User: The target is a methyltransferase from Alphaproteobacteria.

Target sequence: MPIERDITIGGCRLIQGDARDILPLLDLQADLCVTDPPYALSSGGSRPGALGGKFSSTVYDNSGLLMDVVGWHEIGGPIFRALKPDADCYIMSDDSNLFAAHGGFIGAGFKLHSLLVWDKIVPNRTRYYMKDSEFTLYLWKGRAFDINNGGSKRVWRGHRPADAIHNTQKPVELMQIYIENSSQLGQLALDPFMGSGTTLVAAVQAGRRAIGIEKSPKHFEAACARVLAAVDAHQLQEEQVL

Starting minibinder: SAPRITISPGKNDGKPVVSVEANKGAKPALERLAALAREMIKKSKNPNYPKALLAALDKALAKQ

Predicted complex (target, then binder):
Amino acid sequence: MPIERDITIGGCRLIQGDARDILPLLDLQADLCVTDPPYALSSGGSRPGALGGKFSSTVYDNSGLLMDVVGWHEIGGPIFRALKPDADCYIMSDDSNLFAAHGGFIGAGFKLHSLLVWDKIVPNRTRYYMKDSEFTLYLWKGRAFDINNGGSKRVWRGHRPADAIHNTQKPVELMQIYIENSSQLGQLALDPFMGSGTTLVAAVQAGRRAIGIEKSPKHFEAACARVLAAVDAHQLQEEQVL
Amino acid sequence: SAPRITISPGKNDGKPVVSVEANKGAKPALERLAALAREMIKKSKNPNYPKALLAALDKALAKQ
């Protein structure tokens, strides 16, 4: 059974399972995709997918680059088919995965509008150039259309979330900009790798619907809790405006 | 198949409305969701939605 849990909270549907298995089962016509997929592979070692590992001596799933391209190709097509004929698609990535992600989504039929940049303000220190930015492939399919806020810049400056869980969580405000620019009120955003649910929270705050998919039980539960809180807070705000 | 849960904001009184659609054999999935709801209640300062979810899940579990 590919779907482990299926919860709809307000305008958000949260599904626990593997997006590769779930997306083909859904008759979905989402208005846009906004997602921050997990990195499929890291550097070598004894972990699954490591170079020279036990998986396959000929596939080089261990090289990271080959596995990244194959993994992105595997998901690019299902995402393309899950979107309406004319739709924007925002794929977040770091620099080491950016080109593999681009290749996989272009191979699925998407076109590149531009590269968007999150300037983190406070970089992660390294022995080399400090890691001060993350990237988003701003893609489209079908016919291109204008973003709603034409004044939006490609570089967005904002601090990391104060959330102590992990350093990979993106700011809700950033996801909300993508959603607001590429959709209308009540439209449906897709996040097939929702993680702790940042995109779904942003959709709630923007008055849009969302569908999110997450394989990890822990992250799925965190996303449910965050979306529950966001829907409750959004409902109180709408009641006060009336 | 997996049970389907819907939680909506209440339009009349602000209380969440919860619907549970579950087939026979859904008990393990419903129990995992009930455990999730209990954890949310412990961690939430204002647990209206998690409480409504748990109540609906308990009713659905009683029918299994």

Model: All structures and binding effects discussed here are computed, not measured.

User: What does T6F/Y49E do to the starting design?

Model: Predicted affinity falls sharply. Binder Thr6 originally touches target Thr8, and binder Tyr49 lies against target Leu228, Val231 and Asp232. The variant has no reliable pose. Glutamate may lose hydrophobic contact and repel Asp232, but neither edit is isolated.

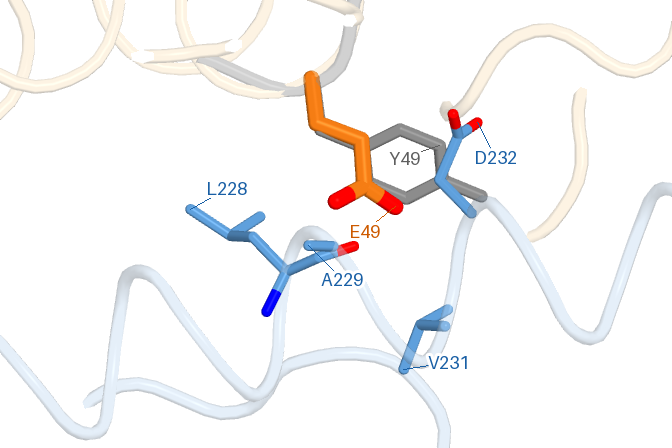
Y49E, old side chain gray and new orange, with target Leu228, Val231 and Asp232 in blue. The close-ups each come from a single predicted structure, whose polar contacts are dashed; some don't hold up in repeat predictions, and the text doesn't count them.

User: And A2T?

Model: Predicted affinity is about level. Binder Thr2, in a loop, keeps alanine's contact with target Ile3, hydrogen-bonds to its backbone and reaches target Arg5. These additions bring no evident benefit, so the start remains the incumbent.

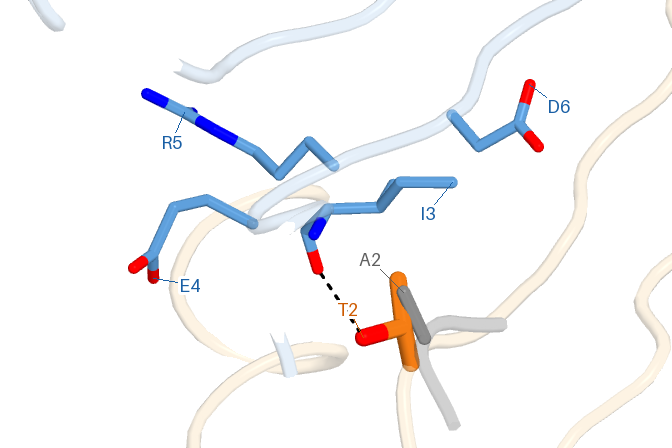
A2T beside target Ile3 and Arg5.

User: How about S8V/L36Y?

Model: It comes out far behind in the prediction. Binder Ser8 only grazes target Gly10, while Leu36, on the binder's first helix, rests against target Glu221 and Cys224. Tyrosine may be too bulky there, though the paired edits and an uncertain pose leave the cause open.

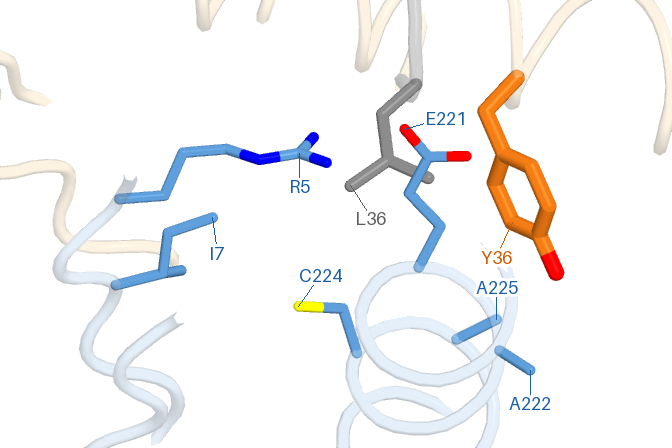
L36Y near target Glu221 and Cys224.

User: What happens with A2T/Y49L?

Model: The pair is expected to hurt badly, and no dependable complex emerges. Since A2T alone is neutral, suspicion falls on Y49L in the binder's second helix. Leucine is hydrophobic, but may not replace the ring's broad contact with target Leu228, Val231 and Asp232.

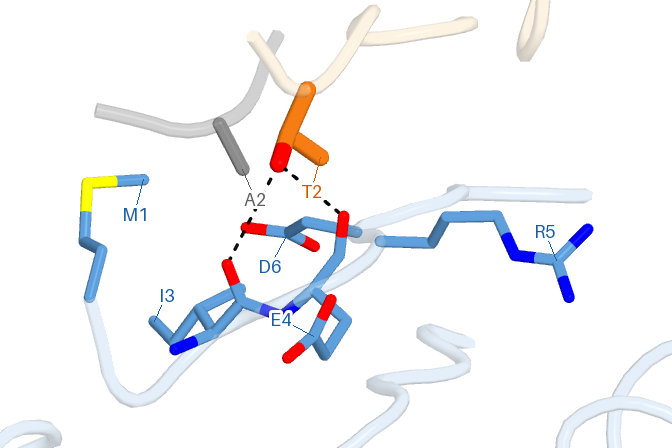
A2T with target Met1, Ile3 and Arg5.

User: What about L36K?

Model: It is computed to be strongly unfavorable. The new contacts are uncertain, but lysine could in principle pair with target Glu221. That possibility apparently does not make up for losing leucine's nonpolar packing against Glu221 and Cys224.

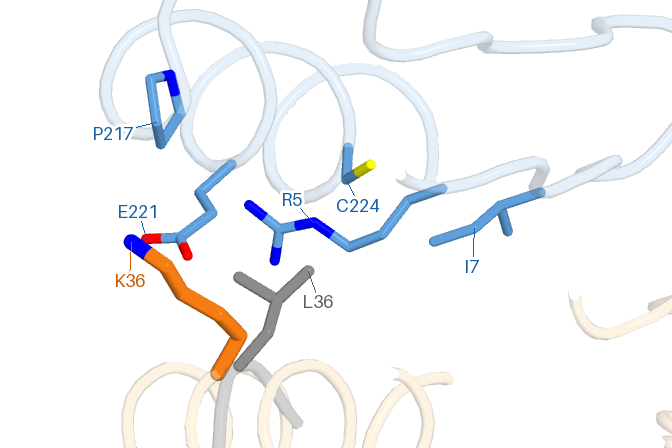
L36K near target Ile7, Glu221 and Cys224.

User: And L36H?

Model: Predicted affinity falls steeply, and the binder cannot be placed reliably. Histidine's rigid, polar ring probably suits the surface around target Cys224 less well than leucine's aliphatic branch.

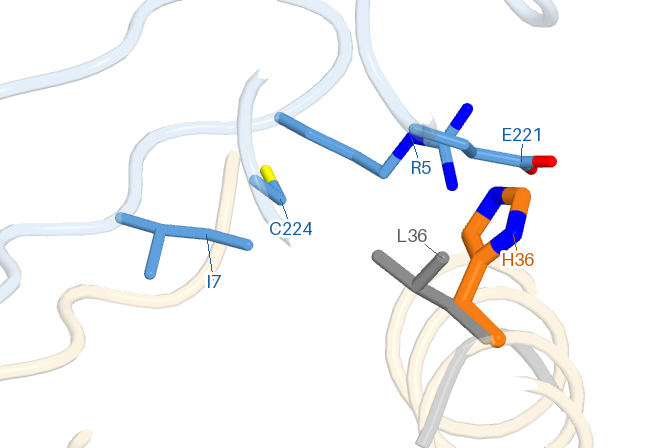
L36H with target Arg5, Glu221 and Cys224.

User: How does R4K/M40R fare?

Model: This design is expected to hurt greatly. In the incumbent, binder Arg4 forms a salt bridge with target Asp6, and Met40, on the binder's first helix, meets target Cys224, Ala225 and Leu228. Lysine preserves the charge at position 4, whereas Arg40 brings one to a nonpolar patch. That seems more disruptive, but no trustworthy pose confirms it.

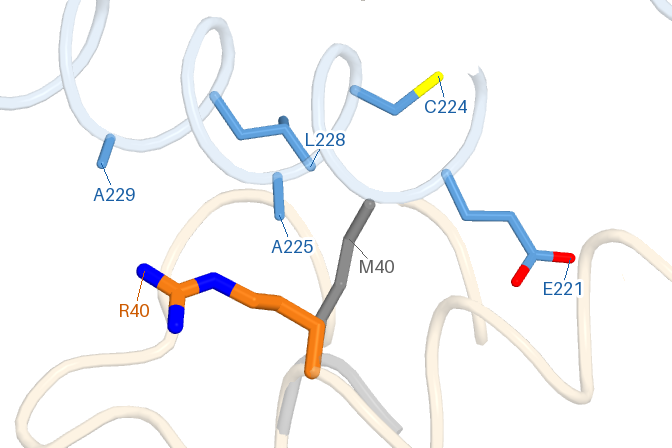
M40R near target Cys224, Ala225 and Leu228.

User: What does M40K do alone?

Model: It lands far behind in the prediction. Although its contacts are unresolved, this single edit suggests that the patch around target Leu228 tolerates a charge poorly in place of methionine.

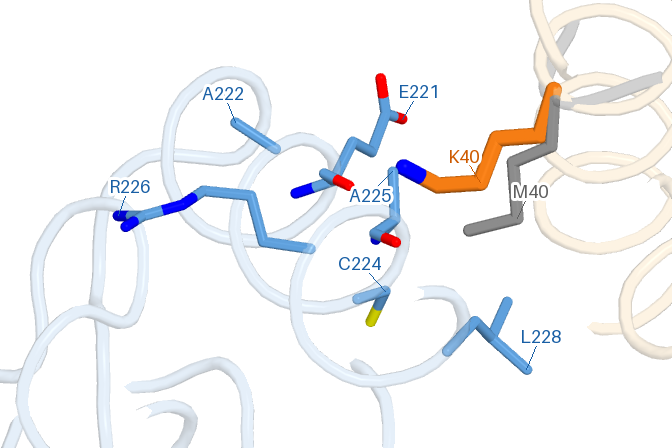
M40K with target Glu221, Ala225 and Leu228.

User: What about I5M/N46Q?

Model: Predicted affinity falls a long way, with no clear docking. Binder Ile5 pairs its backbone with target Asp6 and Thr8 and leans on Ile7, while binder Asn46, in a loop, just brushes target Asp232. Losing a beta-branched residue may loosen the strand pairing, though either edit could contribute.

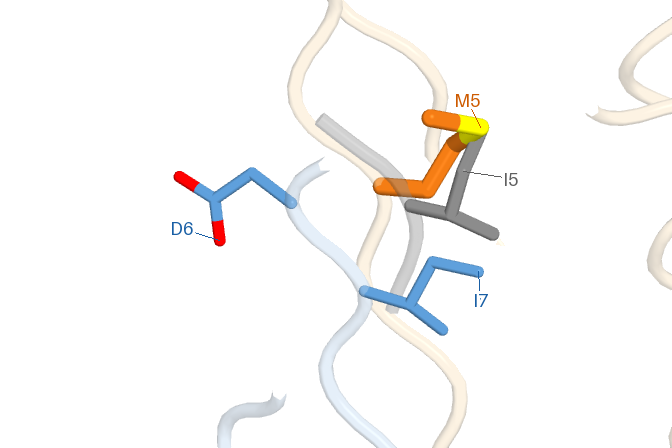
I5M beside target Asp6 and Ile7.

User: And R4M/M40E?

Model: The combination is computed to be unfavorable. It removes the charge that pairs with target Asp6 and puts an acid where methionine meets target Leu228. Either could matter, and the pose is too uncertain to say more.

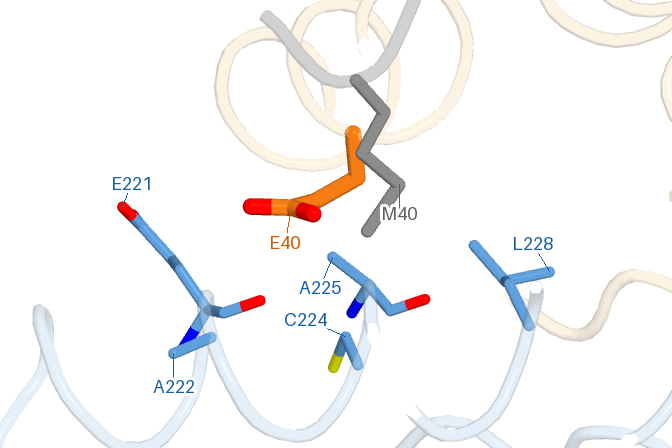
M40E near target Cys224, Ala225 and Leu228.

User: How does A2M/T6M do?

Model: It is expected to hurt severely. Binder Ala2 and Thr6 originally contact target Ile3 and Thr8, respectively, and the methionines have no settled placement. Threonine's preference for strands may matter, but the contacts do not explain the loss.

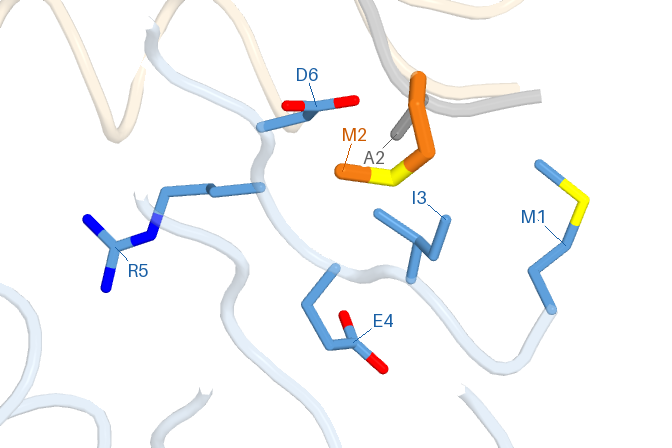
A2M with target Ile3, Glu4 and Arg5.

User: What about S8Y/M40F?

Model: It comes out behind in the prediction, so the start is still the incumbent. Rings replace a small serine near target Gly10 and a flexible methionine against target Cys224, Ala225 and Leu228. Crowding at either site is plausible, but there is no reliable structure to show it.

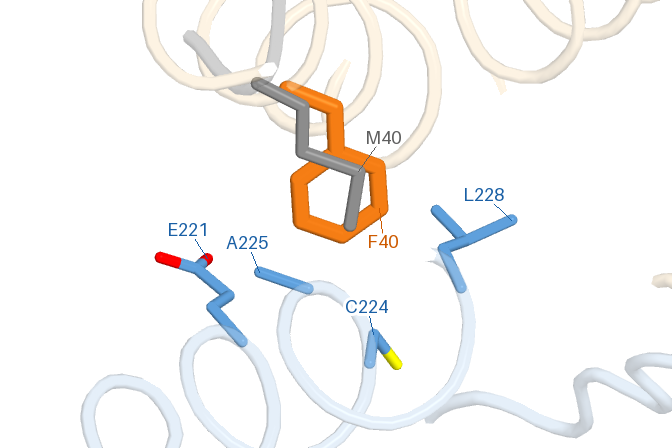
M40F beside target Cys224, Ala225 and Leu228.

User: And G14Y/A29D?

Model: Predicted affinity rises sharply, and this design becomes the incumbent. Neither Tyr14, in a binder loop, nor Asp29, on its first helix, holds a steady target contact. Previously Gly14 has none either, and Ala29 only skims target Glu4.

Elsewhere, binder Arg4 gains a hydrogen bond to target Thr8 and contact with Arg13, and binder Pro9 trades packing on target Gln235 for a backbone hydrogen bond. Binder Ile7 and Leu36 lose contact with target Ile9 and Cys224, respectively. The effect may be indirect, and neither edit can take sole credit.

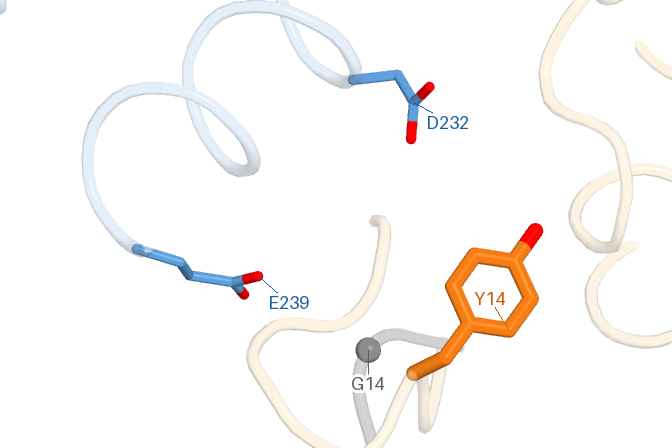
G14Y with target Asp232 and Glu239.

User: What does P9Y/N12K do?

Model: It is computed to be favorable, and both edits join the incumbent. On the binder's first strand, Tyr9 keeps proline's contact with target Val231, lies against Gln235 in place of the backbone hydrogen bond, and hydrogen-bonds to Asp232. Binder Lys12 gives up asparagine's packing and hydrogen bond with target Glu239. Binder Tyr49 now hydrogen-bonds to that glutamate, and binder Tyr14 meets target Gln235. The new ring may cover the target helix better, though its share is not isolated.

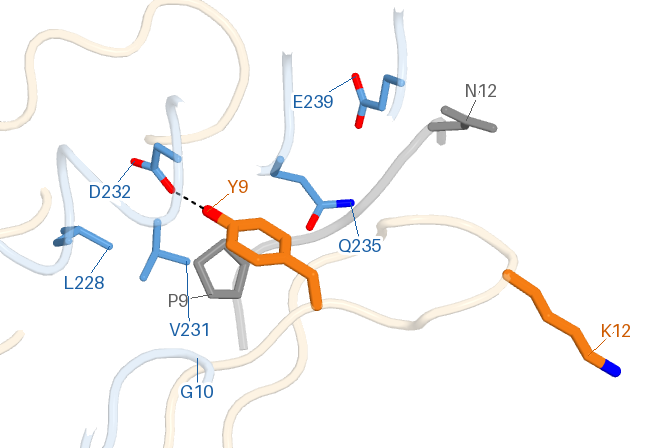
P9Y/N12K with target Val231, Asp232, Gln235 and Glu239.

User: How does A2T fare in this background?

Model: Predicted affinity is essentially unchanged, and the edit is not kept. Binder Thr2 again adds a hydrogen bond to the backbone of target Ile3, but binder Ile5 loses its backbone pairing with target Asp6, perhaps offsetting it.

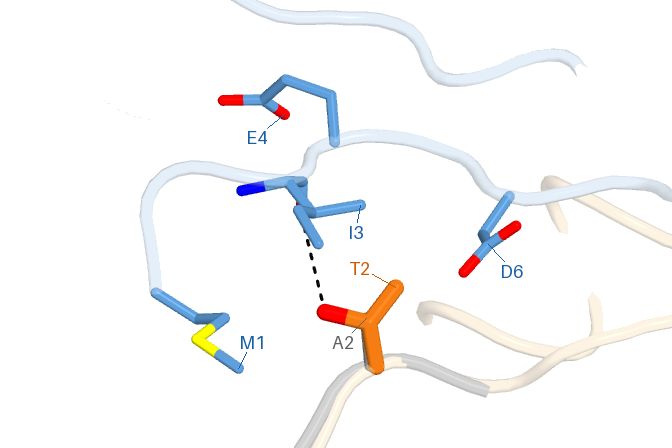
A2T near target Ile3 and Asp6.

User: And Y49F?

Model: It comes out about even in the prediction, so the incumbent keeps Tyr49. Phenylalanine loses the hydrogen bond to target Glu239 and makes only glancing contact with Asp232 and Leu236. The hydroxyl appears dispensable in this background.

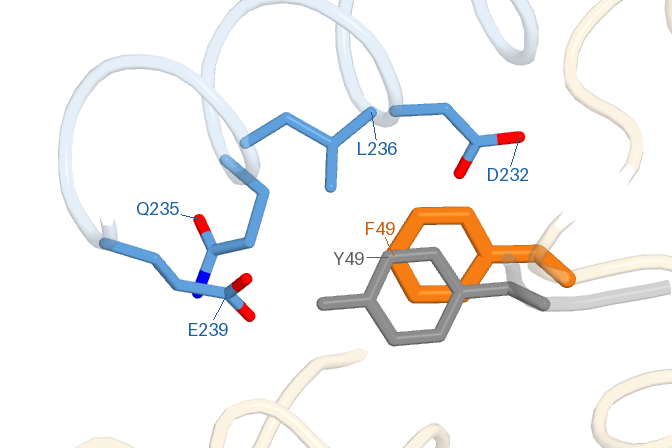
Y49F with target Asp232, Leu236 and Glu239.

User: What about Y14G?

Model: Restoring glycine is expected to help greatly, and this design becomes the incumbent. Binder Tyr14 rests on target Gln235 and Glu239, whereas Gly14 makes no lasting contact, and the pose shifts. Binder Ala2 reaches target Glu4, and binder Pro3 meets target Arg5 and pairs backbones with Asp6. Binder Arg4 loses its salt bridge to target Asp6 and its contacts with Thr8 and Arg13. A smaller, more flexible loop residue may let the binder settle into longer strand pairing.

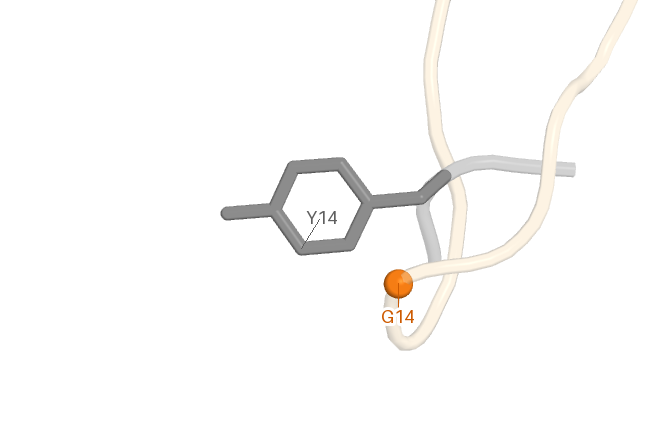
Y14G, with no target residue near enough to draw.

User: Which design ranks best overall?

Model: The incumbent, which carries P9Y/N12K/A29D relative to the start. It comes out far ahead of the start in the prediction, with a confidently modelled interface.

Final sequence: SAPRITISYGKKDGKPVVSVEANKGAKPDLERLAALAREMIKKSKNPNYPKALLAALDKALAKQ

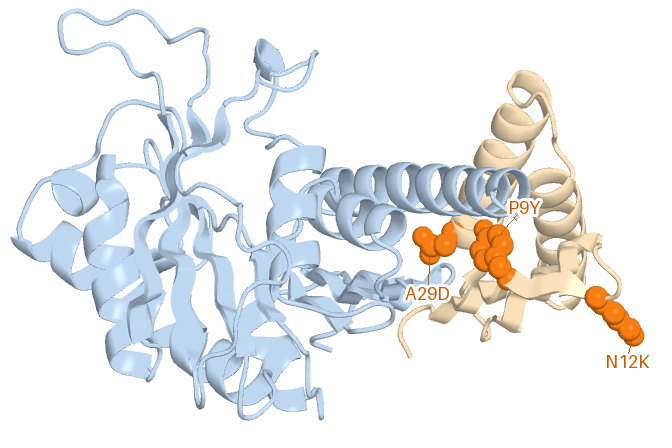
The whole complex, target pale blue and binder pale orange, with side chains that differ from the start as orange spheres.

User: What does this target want from a binder?

Model: The predictions favor a binder that pairs with the target's N-terminal strand and covers its C-terminal helix. Binder Pro3, Ile5 and Ile7 make backbone hydrogen bonds along target Asp6, Thr8 and Gly10, with the isoleucines lying against target Ile7 and Ile9.

Around target Leu228, they favor nonpolar, nonaromatic side chains: binder Leu36, Met40 and Leu53. Farther along, binder Tyr9 and Tyr49 supply rings near target Gln235, and phenylalanine appears tolerated at 49. Complementary charges flank this core, with binder Asp29 and Arg32 forming salt bridges to target Arg5 and Glu221, respectively, though neither is tested alone.

The predictions favor glycine over tyrosine at binder position 14. They argue against lysine or histidine at 36, lysine at 40 and, less certainly because the edits are paired, other charges at 40, large rings at 36 or 40, and losing the ring at 49.